# Reshaping a nanobody against a Deinococcus DUF11 protein

The target is a DUF11 domain-containing protein from Deinococcus, possibly just one domain of it: MARARVVRAFYLESRNAWAVEIDDLEGIVRAGQQATFTVAADNIGPYLILGVEFSDHLPERTSTVALMVQASRKRGLDRFIGGTVETTDPL

The starting binder is a nanobody (VHH) of 116 residues: EVQLVESGGGLVQAGGSLGLSCSASGLIFSLSPTGWYRQAPGKQREFVARISSGGSTNYADTVKGRFTISRDNAKNTVYLQMNSLKPEDTAVYYCSSIDEYQALYWGQGTLVTVSS

The site combines strand and loop. The target's strands supply Val52, Glu53, Phe54 and Val65, while its loops supply Ile28 through Ala31, Asp56 and Thr64. The nanobody meets this largely hydrophobic surface with its three CDR loops and some framework side chains. Numbering runs sequentially along each chain and follows no antibody scheme.

All structures here are computed, and so are all outcomes, which compare modelled interfaces and involve no measurement. Each trial makes one or more swaps in the incumbent, the leading nanobody at that point, and is judged against it.

## Trial 1: S96G + Y101R

Both swaps fall in CDR3, where Ser96 rests against the target's Phe54 and Tyr101 only grazes its Arg30 and Ala31. Predicted binding is greatly improved, and the pair is carried forward.

Gly96 hardly reaches Phe54, and Arg101 is as peripheral as the tyrosine was. Elsewhere, the binder's Phe47 meets target Asp56, while its Pro33 eases off Phe54. Removing the serine side chain may let the surfaces settle differently, but the contacts do not explain so large a gain, and neither swap can be credited alone.

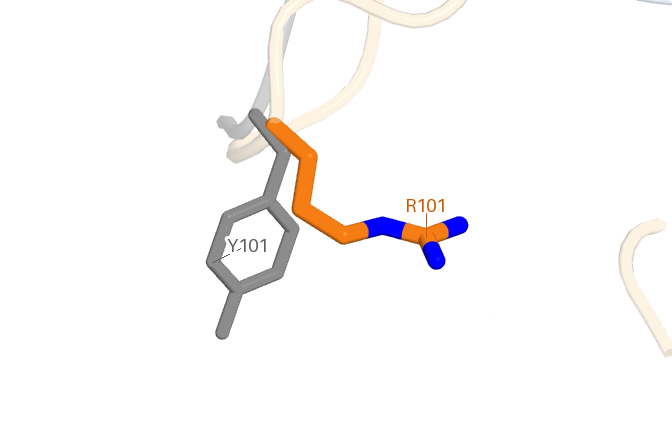
Y101R, with no target residue near enough to draw; close-ups show old side chains in gray, new ones in orange and target residues in blue. The close-ups each come from a single predicted structure, whose polar contacts are dashed; the description keeps to bonds found in a majority of the models.

## Trial 2: Q102S + L104A

In CDR3, Gln102 lies against target Ala31, pairs with it backbone to backbone, and hydrogen-bonds to the backbone of Val52. Leu104 pairs with the target's Val29 backbone and nestles among Val29, Phe54 and Val65. The variant ranks far worse.

No reliable bound arrangement emerges. Shortening both side chains probably sacrifices polar reach and hydrophobic filling together.

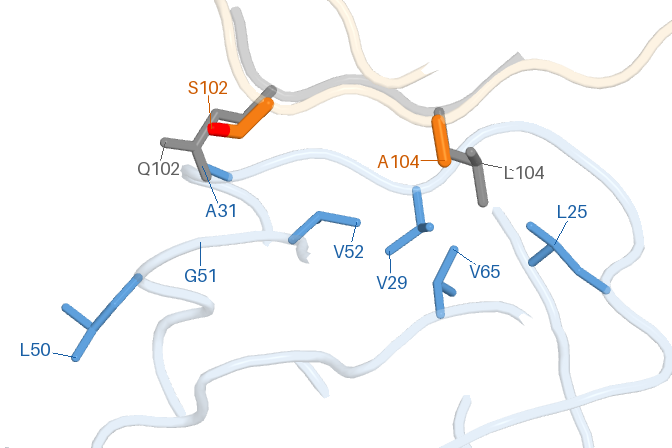
Q102S and L104A with target Val29, Ala31, Val52 and Val65.

## Trial 3: R50P + I98Y

Arg50, in CDR2, leans on target Phe54 and Asp56 and forms a salt bridge with the latter. Ile98, in CDR3, covers the target strand from Val52 to Phe54. Together, the swaps are predicted to diminish binding sharply.

The complex cannot be modelled with confidence. Proline has no charge and could distort the backbone, while tyrosine may be too bulky; either could be responsible.

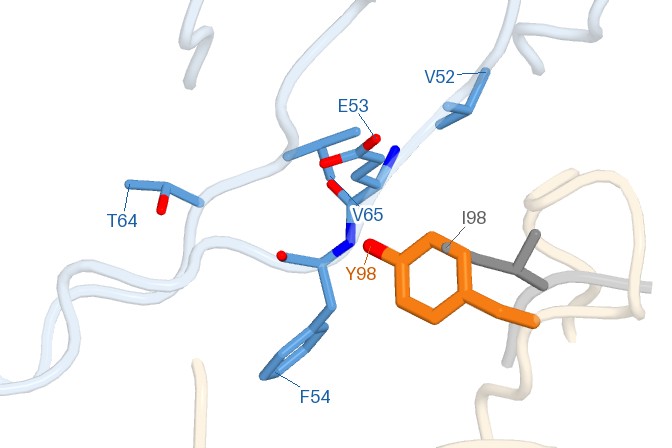
I98Y beside target Val52, Glu53 and Phe54.

## Trial 4: I98L

This swap replaces the isoleucine lying over target Val52, Glu53 and Phe54 with its isomer. Predicted binding is reduced.

Leucine touches the same residues, but the backbone hydrogen bond between the binder's Gln102 and target Ala31 disappears. Isoleucine branches closer to the backbone, and that shape may seat CDR3 better on the strand.

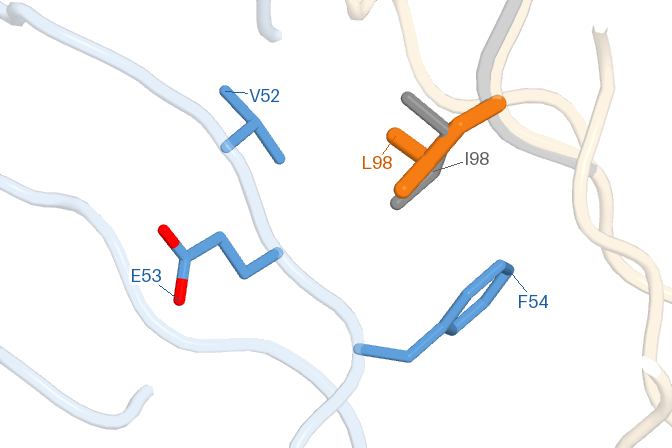
I98L against target Val52, Glu53 and Phe54.

## Trial 5: L104I

The reverse exchange is made at Leu104, which sits among target Val29, Phe54 and Val65. The result is expected to be a much weaker binder.

Ile104 keeps the backbone bond to Val29 and still touches Phe54 and Val65, but its side chain trades Val29 for Val52. The binder's Pro33 also returns to Phe54. With size and hydrophobicity unchanged, the likely cause is a poorer fit to this hollow.

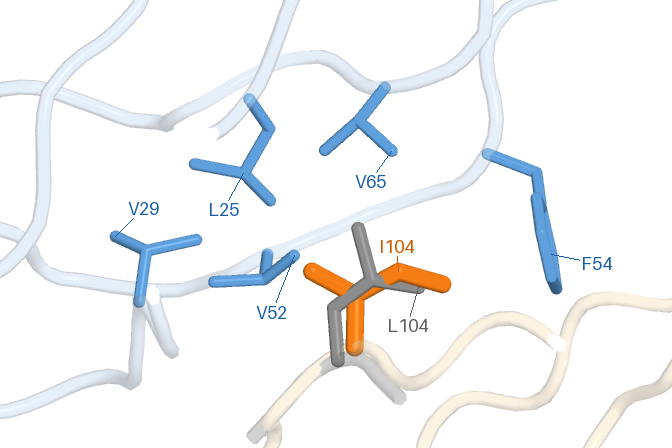
L104I among target Val29, Val52, Phe54 and Val65.

## Trial 6: Q102V + Y105V

Valine replaces both Gln102, which hydrogen-bonds to the backbone of target Ala31 and Val52, and its CDR3 neighbor Tyr105, which rests on target Ile28. Predicted binding drops steeply.

The variant's placement is uncertain. Valine has no side-chain hydrogen bonding to offer and less reach than tyrosine, so both positions may suffer.

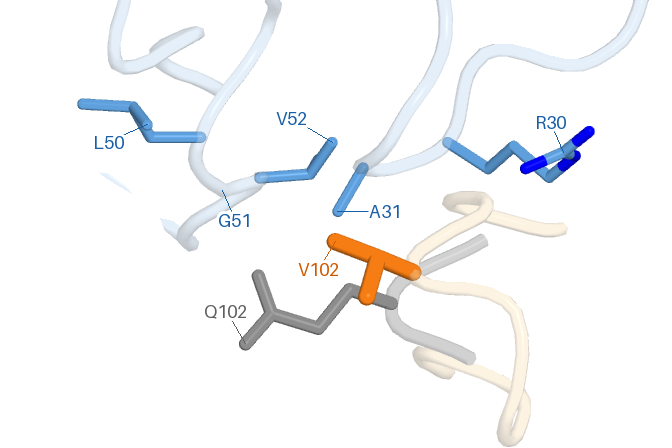
Q102V, overlaid on the incumbent's pose, near target Arg30, Ala31 and Val52.

## Trial 7: P33S

Pro33, in CDR1, only brushes target Phe54 in the incumbent. With serine there, the nanobody is predicted to bind more tightly, and this version becomes the incumbent.

Ser33 is just as marginal, but the binder's framework Trp106 now meets Phe54. The benefit may be indirect, with a less constrained backbone allowing a closer fit around that ring.

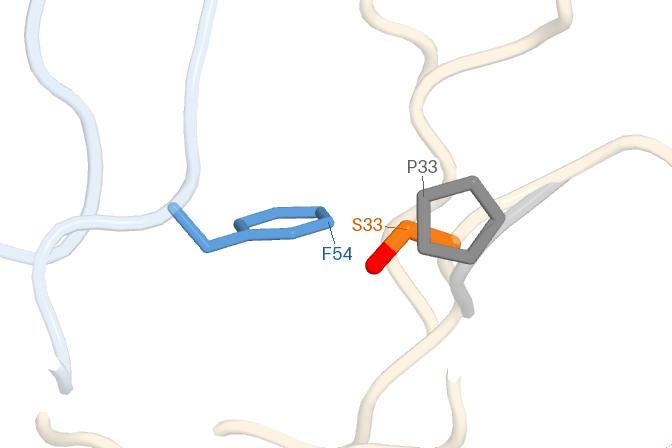
P33S near target Phe54.

## Trial 8: S97G + I98L

Ser97, in CDR3, has only a glancing contact with target Phe54, while Ile98 spans Val52 to Phe54. The pair ranks worse.

Both replacements keep those contacts. The binder's Gln102 now presses on target Val52, and its Arg101 approaches the like-charged target Arg30. Since I98L alone also lowered predicted binding, it may account for the loss, and glycine does not rescue it.

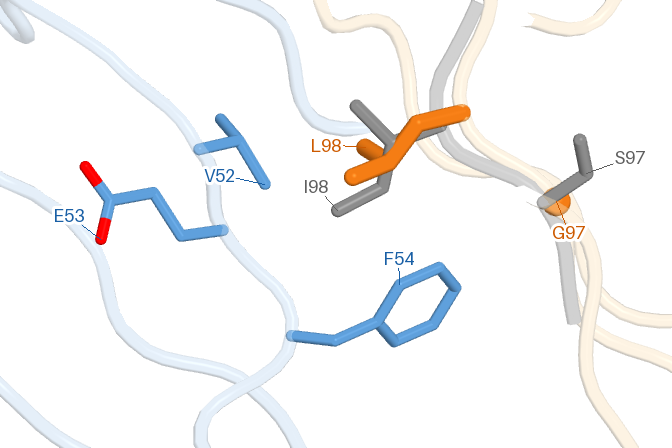
S97G and I98L with target Val52, Glu53 and Phe54.

## Trial 9: R50K

Lysine preserves the positive charge of Arg50, which lies against target Phe54 and forms a salt bridge with Asp56. Predicted binding is greatly reduced.

Lys50 hydrogen-bonds to the Phe54 backbone instead, and the bridge is gone. The binder's Tyr37 gains hydrogen bonds to the backbone of target Ser55 and Thr64, but its Trp106 leaves Phe54. Charge alone seems insufficient: arginine's longer reach and flat guanidinium group probably let it serve ring and carboxylate at once.

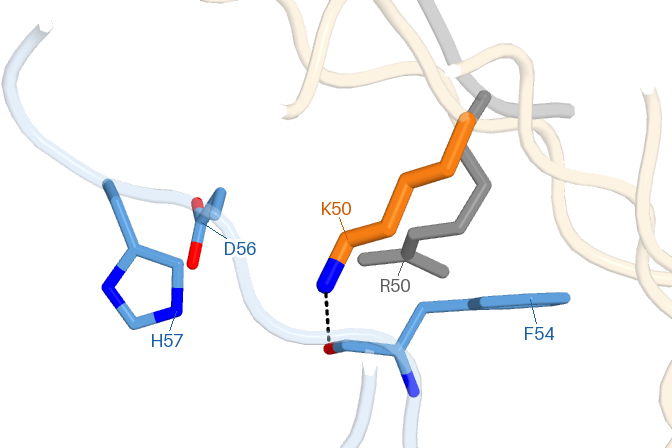
R50K with target Phe54, Asp56 and His57.

## Trial 10: S97D + R101E

Acidic residues replace Ser97, at the fringe of target Phe54, and Arg101, which skims target Arg30 and Ala31. This variant is predicted to bind far more weakly.

No dependable complex is obtained. Glu101 might seem a natural partner for Arg30, but the target also presents Glu53 and Asp56, so repulsion or the cost of burying a charge may dominate.

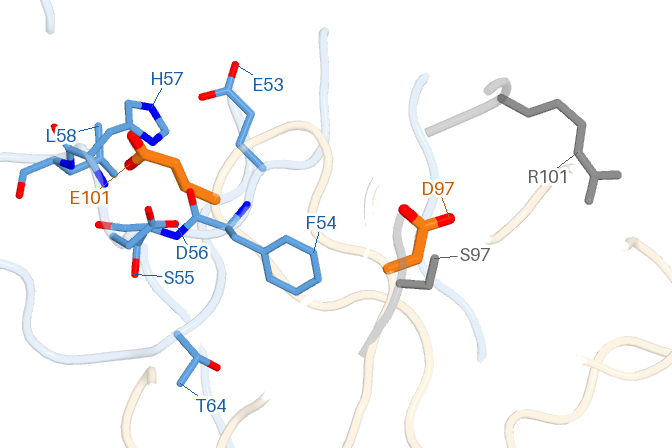
S97D and R101E, overlaid on the incumbent's pose, with target Glu53, Phe54 and Asp56.

## Trial 11: I98F + Q102Y

Aromatic rings replace Ile98, on the target's Val52 to Phe54 stretch, and Gln102, with its bonds to the Ala31 and Val52 backbone. The design ranks far below the incumbent.

Its binding mode is unresolved. Crowding is plausible, as with tyrosine at 98, though neither aromatic swap at that position is tested alone.

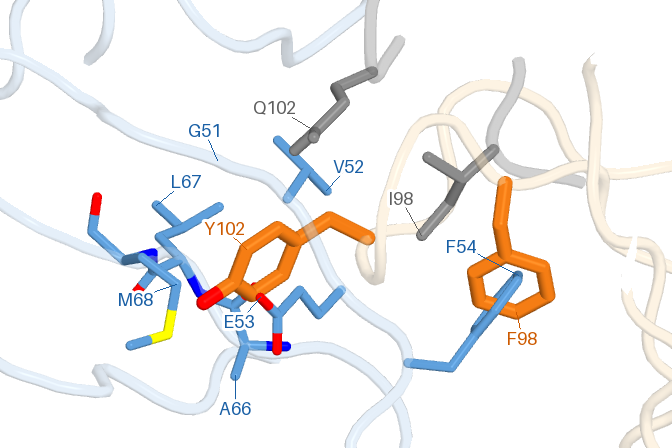
I98F and Q102Y, overlaid on the incumbent's pose, with target Gly51, Val52, Glu53 and Phe54.

## Trial 12: N58E

Asn58, in CDR2, hydrogen-bonds to target Asp56. Swapping it for glutamate is predicted to diminish binding.

Glu58 puts a negative charge next to Asp56, probably turning an attraction into a repulsion. New contacts from the binder's Gln44 to target Thr62, and from its Ala103 to target Arg30, do not compensate.

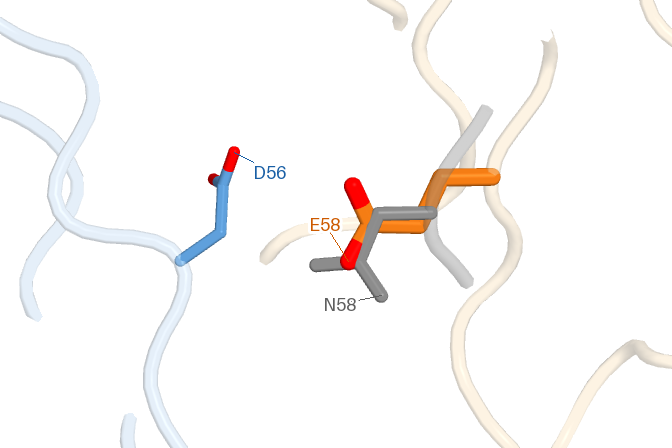
N58E beside target Asp56.

## Trial 13: R50I + A103V

Arg50 supplies the salt bridge to target Asp56, while Ala103, in CDR3, just skirts the target loop from Ile28 to Arg30. A much weaker binder is expected from this pair.

Ile50 still touches Phe54 and Asp56 but cannot form the bridge. Val103 reaches Arg30, and the binder's Tyr105 loses target Ile28. The missing bridge is the likeliest cause, consistent with R50K, although valine may contribute.

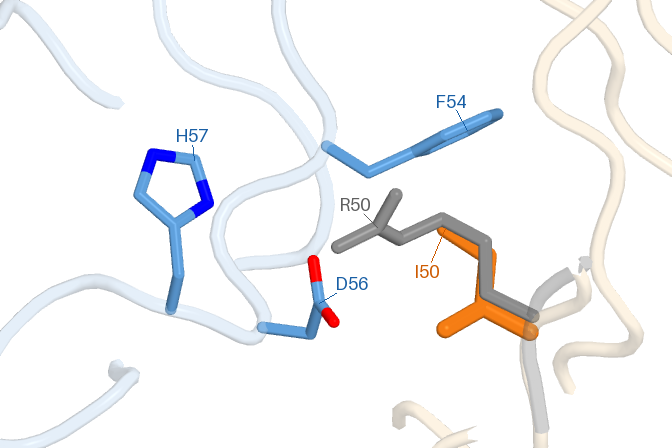
R50I with target Phe54, Asp56 and His57.

## Trial 14: L104F + Y105F

Phenylalanine replaces Leu104, amid target Val29, Phe54 and Val65, and Tyr105, against target Ile28. Predicted binding is reduced.

Phe105 stays on Ile28. Phe104 keeps the Val29 backbone bond but gives up side-chain contact there, touching Leu25, Phe54, Thr64 and Val65. The binder's Ala103 gains target Arg30, its Trp106 shifts from Phe54 to Thr64, and its Phe47 and Asn58 both lose Asp56. The larger ring at 104 may be nudging the whole interface out of place.

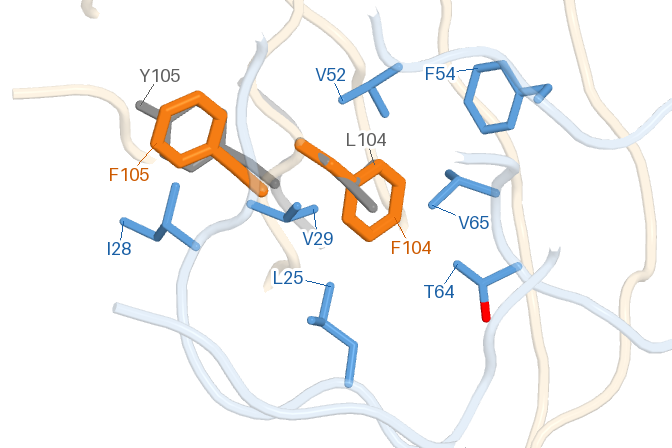
L104F and Y105F with target Leu25, Ile28, Val29, Phe54, Thr64 and Val65.

## Trial 15: G96R + A103V

Gly96 sits at the edge of target Phe54, and Ala103 lightly touches Ile28 to Arg30. With both enlarged, the nanobody ranks far worse.

The prediction settles on no trustworthy arrangement. A long, charged arginine may not fit beside Phe54, but the valine's share is unknown.

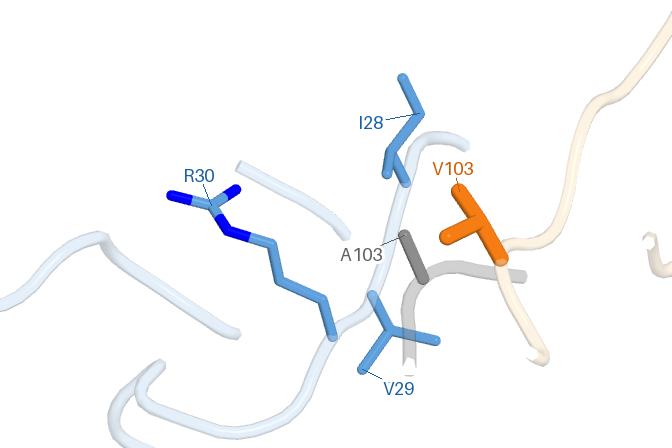
A103V by target Ile28, Val29 and Arg30.

## Trial 16: F29L + A103T

The binder's Phe29, in CDR1, has no consistent contact with the target, and its Ala103 borders the target's Ile28 to Arg30 loop. These swaps are predicted to boost binding, and both are kept.

Leu29 also makes no lasting contact, whereas Thr103 rests against Arg30. Valine made that contact too, but threonine's hydroxyl may better suit a polar neighbor. An indirect effect of Leu29 remains possible.

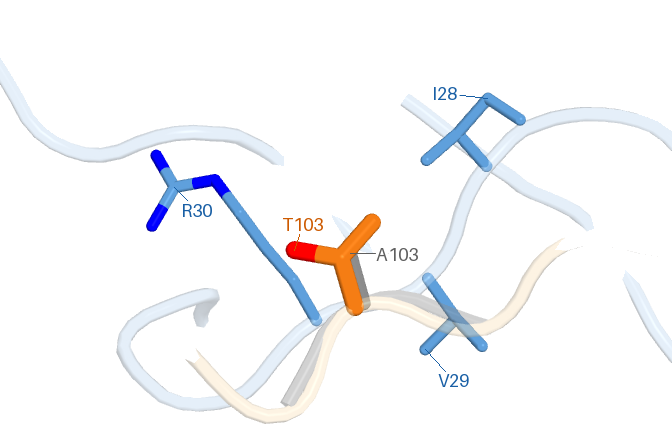
A103T alongside target Ile28, Val29 and Arg30.

## Trial 17: T103M + L104F

Thr103 lies against target Arg30, and Leu104 fills the space among target Val29, Phe54 and Val65. Predicted binding falls sharply.

The modelled complex is too uncertain to interpret. Phenylalanine at 104 again accompanies a loss, and methionine next door may add to the crowding.

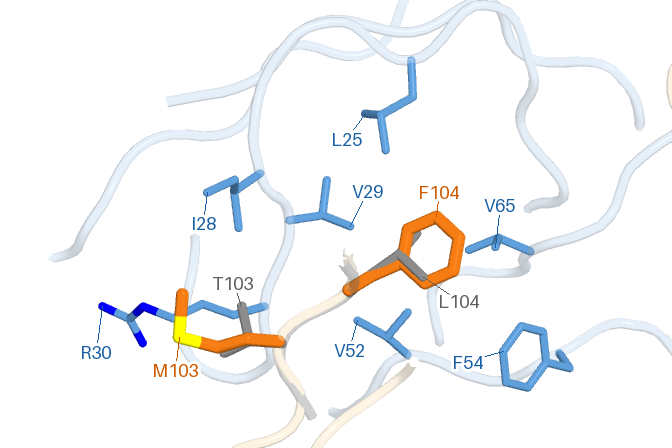
T103M and L104F with target Val29, Arg30, Phe54 and Val65.

## What the predictions favor

The best design overall comes from trial 16 and carries F29L + P33S + S96G + Y101R + A103T. It ranks far better than the start, with a confidently predicted interface.

Its sequence is: EVQLVESGGGLVQAGGSLGLSCSASGLILSLSSTGWYRQAPGKQREFVARISSGGSTNYADTVKGRFTISRDNAKNTVYLQMNSLKPEDTAVYYCGSIDERQTLYWGQGTLVTVSS

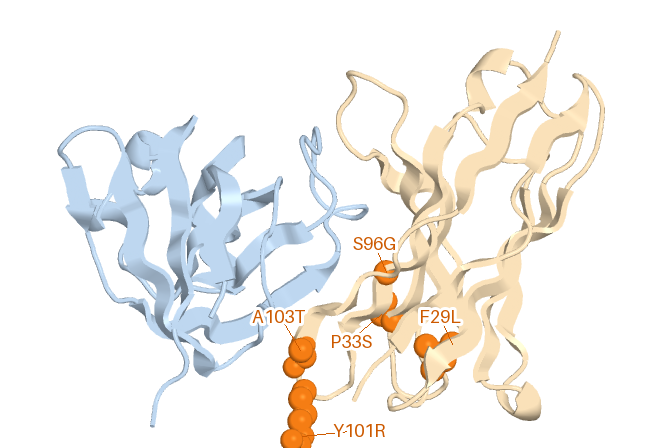
The final complex, with the target in pale blue, the binder in pale orange and side chains that differ from the start as orange spheres.

The predictions favor a binder that surrounds target Phe54, here with Ser33, Tyr37, Arg50, Ile98, Leu104 and Trp106. Exact shape matters: isoleucine is preferred at 98 and leucine at 104, even over their isomers. At target Asp56, they favor arginine at binder position 50 for the salt bridge and a neutral hydrogen-bond partner, asparagine, at 58.

Along the target's Ile28 to Ala31 loop, Gln102 and Leu104 provide backbone pairing, Thr103 meets Arg30 and Tyr105 covers Ile28. Gln102 also bonds to the target's Val52 backbone and seems worth keeping, though it is only ever changed in pairs.

The predicted gains come from outside these anchors: serine at 33, glycine at 96 together with arginine at 101, and threonine at 103 together with leucine at 29. The predictions disfavor replacing Arg50, even with lysine, and placing an acid beside target Asp56. Less directly, they warn against aromatic bulk at 98, 102 or 104, a large side chain at 96, and acids at 97 and 101 together.